# Fitting a nanobody to a helix-turn-helix protein

A methionine on one helix of the target, a helix-turn-helix protein from Betaproteobacteria, offers its flexible, nonpolar side chain to two loops of a nanobody at once.

Target sequence: MRPSTNQPLMEALALELKVRRRELGLTQEDLAGRCNLDRPYISLIEVARKQPTLSVLYRLSEALELPLSCFMGRVQARYQNEHAMSQLTSTNSATDSVGGPAVEQS

Starting nanobody: QVQLQESGGGLVQAGGSLRLSCTTSGFTSDDYMVSWFRQAPGEEREFVGRIYWISDLTRYADSVKGRFTISRDNAKNTFYLQMNSLKTEDTAVYYCAARAFGSTTVYWGQGTQVTVSS

This is the structural model for those sequences.
């Protein structure tokens, strides 16, 4: 039987949740209060041990002061960034980026 | 101004252990990841594992799972690669690399040599 969860995606959610919560200056207890969830549940999401339902994701996005689409877009970006970093192979000299910076688009 | 510096490489017997360090400086945000890579002579550089500055979430290449552990000390801006049960095929130059979220720039250290003798 295979797991029903995508662990790298849960990790991306965990990271984004923690980063955004800290940007707002909220403790886990503060966020839990905003969402009407308990703090241990928030803690389990932030360590990628619990996959929230869609309804919980919506409540989290509202408590984090972001539209759901924006919050999930950030989660998706983290998910994609992890894959790109793990694929680096290189003969390049020190300090040069692999794949180059995206500075050509402002 | 972002800088990474590896240290802790050396010669070690097969079956032994070694701990590498990677010290970071110059990041303007704590939202970055640090990865370890290695490159043996004549081979492509390969991913070893990674950790985030803000979280203990780790990932490892299959070839090192169960033998290598990555950790961090945020107070020192230092990331560790603990290598146990070393094999001769672990001989390589080990690099740390880092990337801030939202950037395409990858910063590399200069590497530290690990040599495992039989």
């Amino acid at each position: 039987m295979r797991p029903s969860t995508n662990q790298p995606l849960m990790e991306a959610l965990a990271l984004e949740l923690k980063v955004r919560r800290r940007e707002l200056g909220l403790t886990q207890e503060d966020l839990a209060g905003r969402c009407n969830l308990d703090r241990p549940y928030i803690s389990l999401i932030e360590v990628a041990r619990k996959q929230p339902t869609l309804s919980v994701l919506y409540r989290l996005s509202e408590a984090l002061e972001l539209p759901l689409s924006c919050f999930m877009g950030r989660v998706q970006a983290r998910y994609q960034n992890e894959h790109a970093m793990s694929q680096l192979t290189s003969t390049n000299s020190a300090t040069d980026s692999v794949g180059g910076p995206a500075v050509e688009q402002s | 101004q972002v800088q990474l510096q590896e240290s802790g490489g050396g010669l070690v017997q097969a079956g032994g252990s070694l701990r590498l360090s990677c010290t970071t400086s110059g990041f303007t945000s704590d939202d970055y990841m640090v990865s370890w890579f290695r490159q043996a002579p004549g081979e492509e550089r390969e991913f070893v594992g990674r950790i985030y500055w803000i979280s203990d979430l780790t990932r490892y290449a299959d070839s090192v799972k169960g033998r290598f552990t990555i950790s961090r000390d945020n107070a020192k801006n230092t990331f560790y690669l603990q290598m146990n049960s070393l094999k001769t095929e672990d001989t390589a130059v080990y690099y740390c690399a880092a990337r801030a979220f939202g950037s395409t720039t990858v910063y590399w250290g200069q590497g530290t040599q690990v040599t495992v003798s039989s």

All structures and binding effects described here are computed, and none is measured. Numbering runs sequentially along each chain rather than by an antibody scheme, and residues belong to the nanobody unless marked as the target's.

That methionine, target Met85, initially touches Met33 and Ser35 of CDR1 and Arg99 and Val106 of CDR3. CDR2 lies against target Leu15 and supplies arginines to target Glu11 and Glu82, while the framework covers target Leu88. Each candidate is made from, and compared with, the best design so far, called the parent sequence.

## The base of CDR3

What happens when p.Ala98Tyr replaces a methyl group with a phenolic side chain?

Result: Predicted binding is weaker. Ala98 grazes target Met85, whereas tyrosine finds no lasting contact, although Phe37 now reaches that methionine. The position may lack room for a ring, and alanine stays.

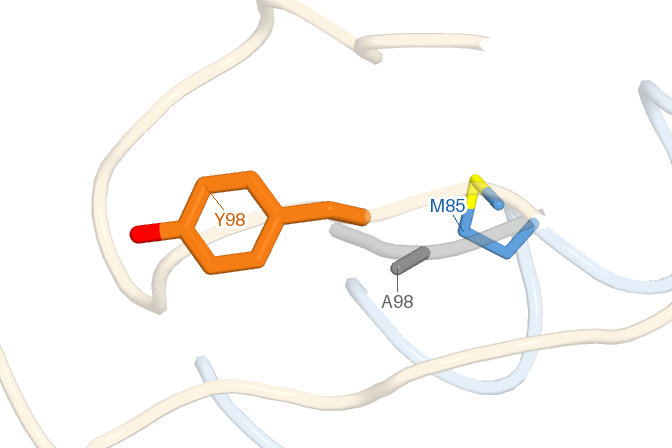
The p.Ala98Tyr substitution near target Met85, with the old side chain in gray, the new one in orange and the target residue in blue. Throughout, dashed lines are the polar contacts of just the one model drawn; the discussion ignores those that don't recur across predictions.

## CDR2 and the helix around target Leu15

Does removing a hydroxyl group through p.Ser55Ala matter?

Result: The substitution is predicted to be helpful and enters the parent sequence. Serine brushes target Leu15, and alanine brushes target Lys18 as well. Elsewhere, Arg59 gains a hydrogen bond to target Ser86 and Met33 and Trp108 add packing, while Tyr52 loses its hydrogen bond to target Glu82. The benefit may therefore be indirect.

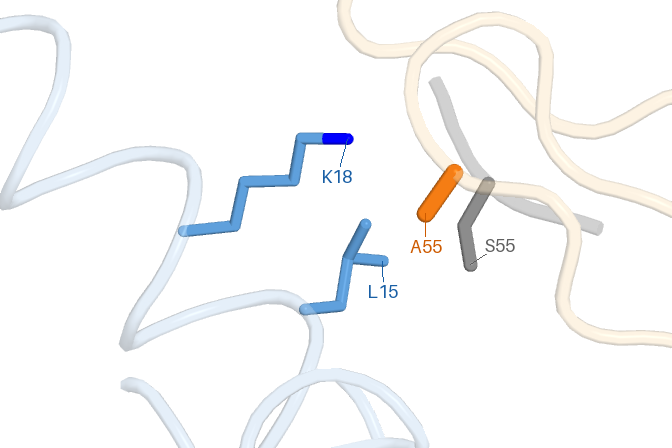
The p.Ser55Ala substitution beside target Leu15 and Lys18.

How does p.Tyr52Ile, which trades a ring for a branched chain, fare?

Result: Predicted binding is far weaker, so tyrosine remains. Tyr52 rests against target Leu15, but the isoleucine candidate cannot be placed reliably on the target. Possibly the ring's reach and flat face matter more than hydrophobicity alone.

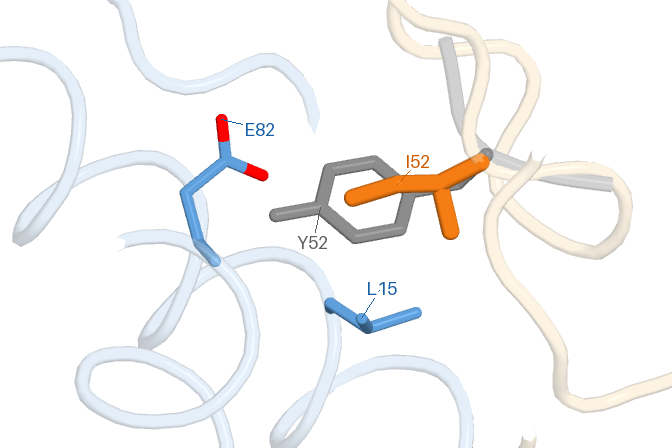
The p.Tyr52Ile substitution with target Leu15 and Glu82.

What follows when p.Ile54Leu moves a side-chain branch outward by one carbon?

Result: The change is computed to be unfavorable and is dropped. Both residues make a backbone hydrogen bond to target Lys18, but leucine leans on that lysine instead of target Val19 and Arg22. Framework contacts with target Ser86 and Leu88 also disappear. Since the two residues are isomers, shape is the likely cause.

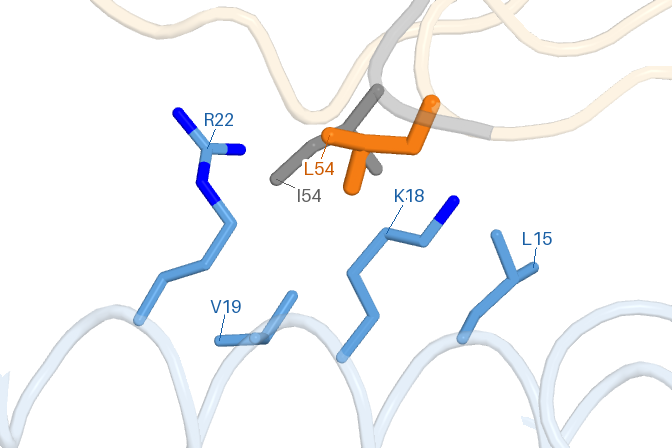
The p.Ile54Leu substitution among target Leu15, Lys18, Val19 and Arg22.

## Around target Glu82 and Met85

What is the joint effect of p.Arg59Tyr in CDR2 and p.Val106His in CDR3?

Result: The pair is predicted to be very harmful, and neither is kept. In the parent sequence, Arg59 forms a salt bridge with target Glu82 and a hydrogen bond with target Ser86, while Val106 touches target Met85, Leu88 and Asp96. The candidate has no dependable modelled placement. Lost charge, added polarity at position 106, or both could be responsible.

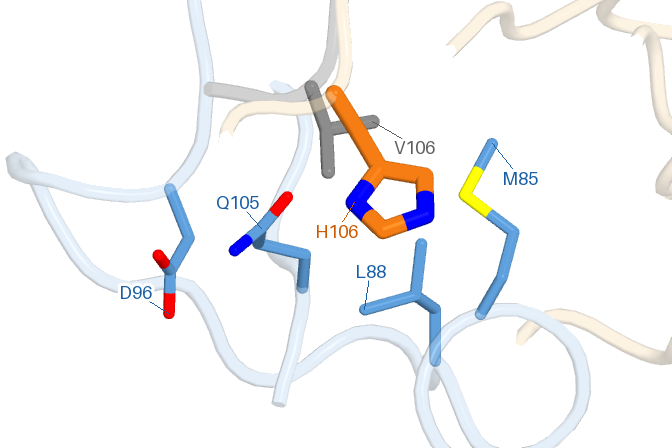
The p.Val106His substitution, overlaid on the parent's pose, with target Met85, Leu88, Asp96 and Gln105.

How does the interface respond to a positive charge in CDR1, introduced by p.Met33Arg?

Result: Predicted binding is much weaker, and the candidate is set aside. Methionine lies against target Glu82 and Met85. Arginine forms a salt bridge with the glutamate but leaves the methionine, and Arg50 loses its packing against the same glutamate. A new ion pair apparently cannot repay the disturbed packing.

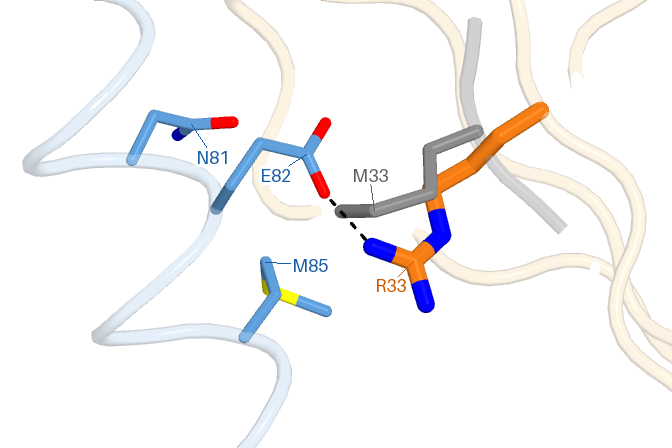
The p.Met33Arg substitution with target Asn81, Glu82 and Met85.

## The nonpolar surfaces of CDR1 and CDR2

What if p.Met33Ile and p.Ile54Met exchange side chains between the two loops?

Result: Together they are computed to be favorable, and both carry forward. Ile33 preserves the contacts with target Glu82 and Met85. Met54 gives up the backbone hydrogen bond and the contact with target Arg22, and spreads over target Leu15, Lys18 and Val19. Its flexibility may suit that surface, but neither substitution can be credited alone.

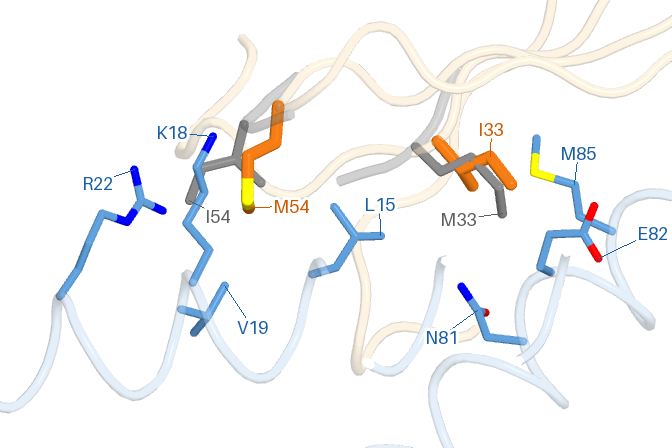
The p.Met33Ile and p.Ile54Met substitutions with target Leu15, Lys18, Val19, Arg22, Asn81, Glu82 and Met85.

What does an aromatic ring do in CDR2 when p.Leu57Phe places it there?

Result: Predicted binding is stronger, making this the parent sequence. Leucine touches target Glu11 and Val47. Phenylalanine keeps both and adds target Ala14, Leu15 and Ala48, probably burying more of this largely nonpolar patch.

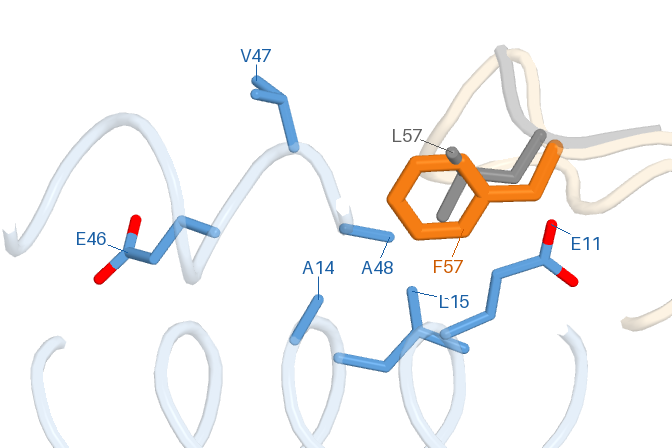
The p.Leu57Phe substitution with target Glu11, Ala14, Leu15, Glu46, Val47 and Ala48.

## The flanks of CDR3

Does the methyl group removed by p.Thr105Ser make a difference?

Result: Predicted binding is about the same, and threonine is retained. Serine only skims target Val98, against which threonine packs, and Val106 loses backbone hydrogen bonds to target Asp96 and Val98. These contacts with the target's tail may contribute little.

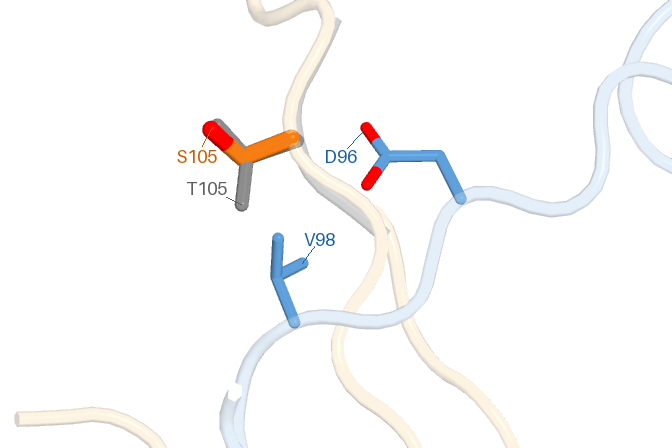
The p.Thr105Ser substitution near target Asp96 and Val98.

How does p.Ala98Val, which adds two methyl groups, turn out?

Result: It is computed to be highly unfavorable and is discarded. Alanine's light touch on target Met85 vanishes, the nanobody shifts, and Ile33 and Phe37 lose contact with target Glu82 and Leu88, respectively. Taken with the tyrosine candidate, this suggests that position 98 needs to stay small.

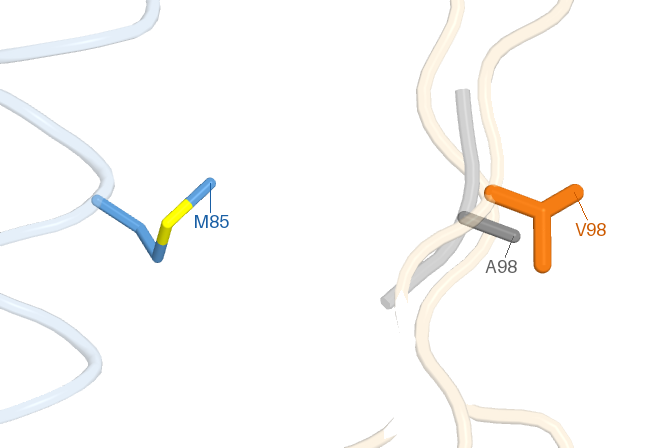
The p.Ala98Val substitution beside target Met85.

## Across CDR2 and CDR3

What comes of combining p.Met54Ile in CDR2 with p.Tyr107Ser in CDR3?

Result: Predicted binding is far weaker, so the parent sequence stands. Ile54 regains the backbone hydrogen bond to target Lys18 but lacks methionine's contacts with target Leu15 and Val19. Ser107 loses tyrosine's contact with target Val98, and the nanobody moves. Reduced packing at either position could explain the outcome.

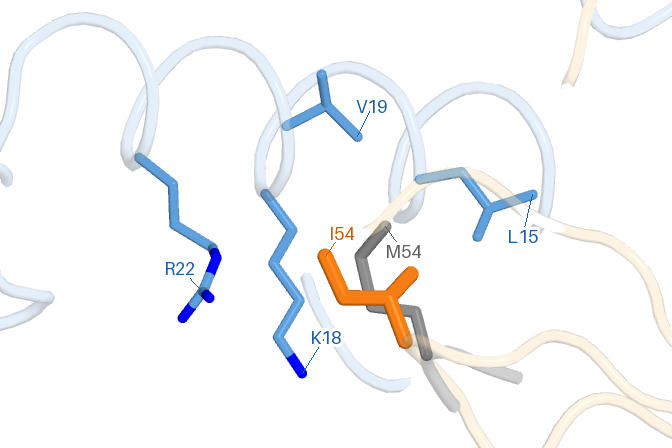
The p.Met54Ile substitution among target Leu15, Lys18, Val19 and Arg22.

What happens when p.Arg59Gln makes a charged CDR2 residue neutral but still polar?

Result: The substitution is predicted to be very harmful, and arginine stays. With this salt bridge to target Glu82 no longer possible, no trustworthy bound arrangement emerges. Both candidates lacking Arg59 behave this way, suggesting that its charge and reach matter.

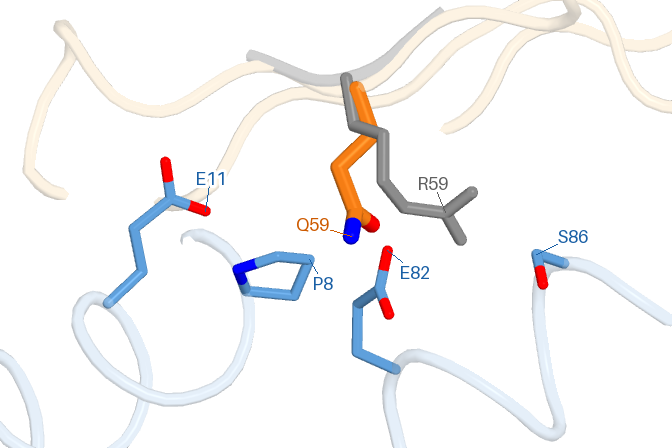
The p.Arg59Gln substitution, overlaid on the parent's pose, with target Pro8, Glu11, Glu82 and Ser86.

## Along the helix from target Ala77 to Met85

How does CDR3 fare with the broad indole ring of p.Arg99Trp?

Result: Computed binding is much weaker, and the change is rejected. Tryptophan still touches target Asn81 and Met85 but lacks arginine's hydrogen bond to the asparagine. The nanobody shifts, and Ile33 parts from target Met85. Both the missing bond and the rigid bulk may contribute.

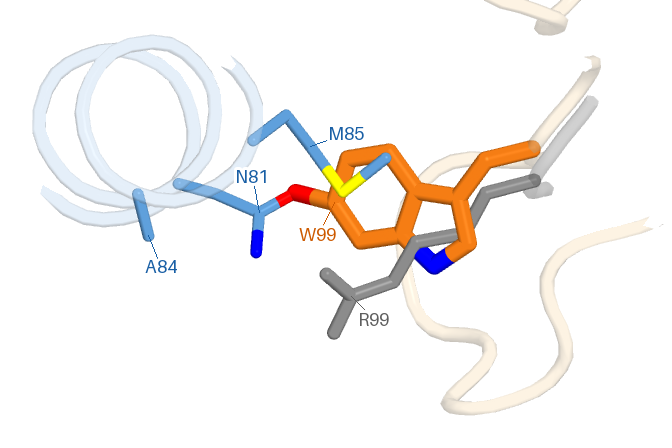
The p.Arg99Trp substitution with target Asn81, Ala84 and Met85.

What does p.Phe101Gln do by exchanging a CDR3 ring for an amide?

Result: It is predicted to be harmless but offers no clear gain, so phenylalanine remains. The ring contacts target Ala77, Arg78 and Asn81, while glutamine keeps only the arginine. The contacts do not explain why this loss costs so little.

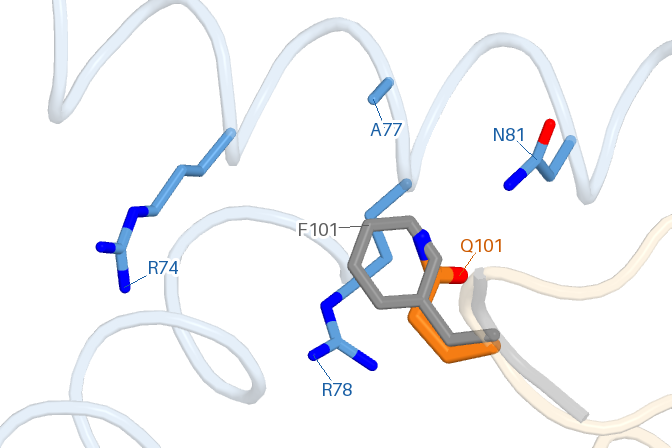
The p.Phe101Gln substitution with target Arg74, Ala77, Arg78 and Asn81.

What is the effect of placing an imidazole ring in CDR1 through p.Ile33His?

Result: The change is computed to be strongly unfavorable, and isoleucine is kept. Histidine holds on to target Met85 but not Glu82, and Arg99 loses packing against target Asn81. As with arginine earlier, a polar side chain seems ill suited to this position.

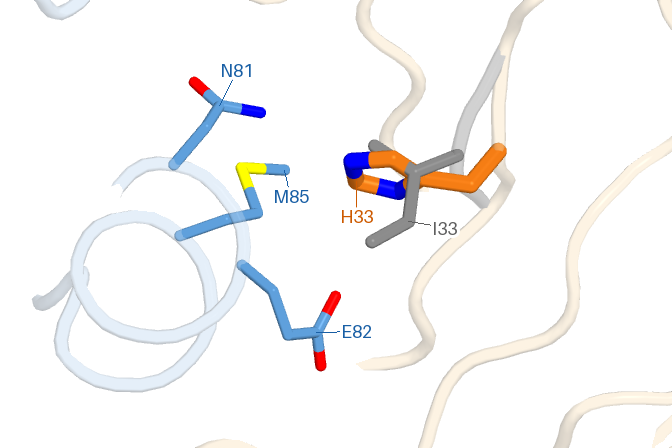
The p.Ile33His substitution with target Asn81, Glu82 and Met85.

How does p.Ser35Val, which swaps a small polar CDR1 residue for a branched nonpolar one, perform?

Result: Predicted binding is stronger, and the substitution is adopted. Serine scarcely reaches target Met85, whereas valine packs against it. Val106 also gains contact with that methionine, and Arg45 gains a hydrogen bond to the backbone of target Leu88. Valine plausibly completes a nonpolar cradle for the methionine.

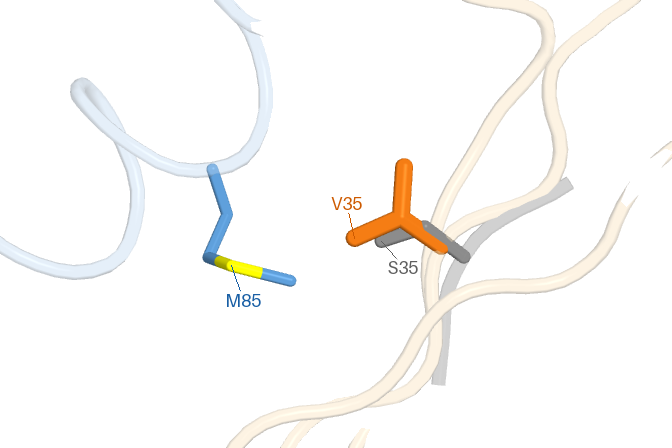
The p.Ser35Val substitution beside target Met85.

## The whole interface

The best design overall carries p.Met33Ile, p.Ser35Val, p.Ile54Met, p.Ser55Ala and p.Leu57Phe. Its predicted binding is far stronger than the starting nanobody's, and its interface is modelled with confidence.

Final nanobody: QVQLQESGGGLVQAGGSLRLSCTTSGFTSDDYIVVWFRQAPGEEREFVGRIYWMADFTRYADSVKGRFTISRDNAKNTFYLQMNSLKTEDTAVYYCAARAFGSTTVYWGQGTQVTVSS

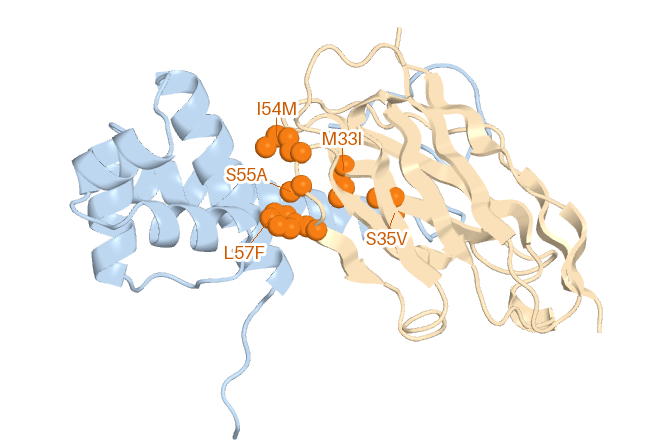
The final complex, with the target in pale blue, the nanobody in pale orange and side chains that differ from the start as orange spheres.

The predictions favor nonpolar cover for two target patches. Ile33, Val35 and Val106 surround target Met85, with Phe37 and Trp108 on nearby target Leu88. Aromatic Tyr52 and Phe57 join flexible Met54 over target Leu15, with alanine preferred to serine at position 55.

The favored design also keeps its polar partners: Arg59 for target Glu82, Arg50 for target Glu11 and Glu82, and Arg99 for target Asn81. Asp30 and Asp31 pair with target Arg22 and Arg78, although they, like Arg50, are never varied. Positions 101 and 105 appear more forgiving.

The predictions argue against enlarging Ala98, putting a polar residue at position 33, trading Tyr52 for isoleucine, placing leucine at position 54, neutralizing Arg59 or replacing Arg99 with a bulky ring.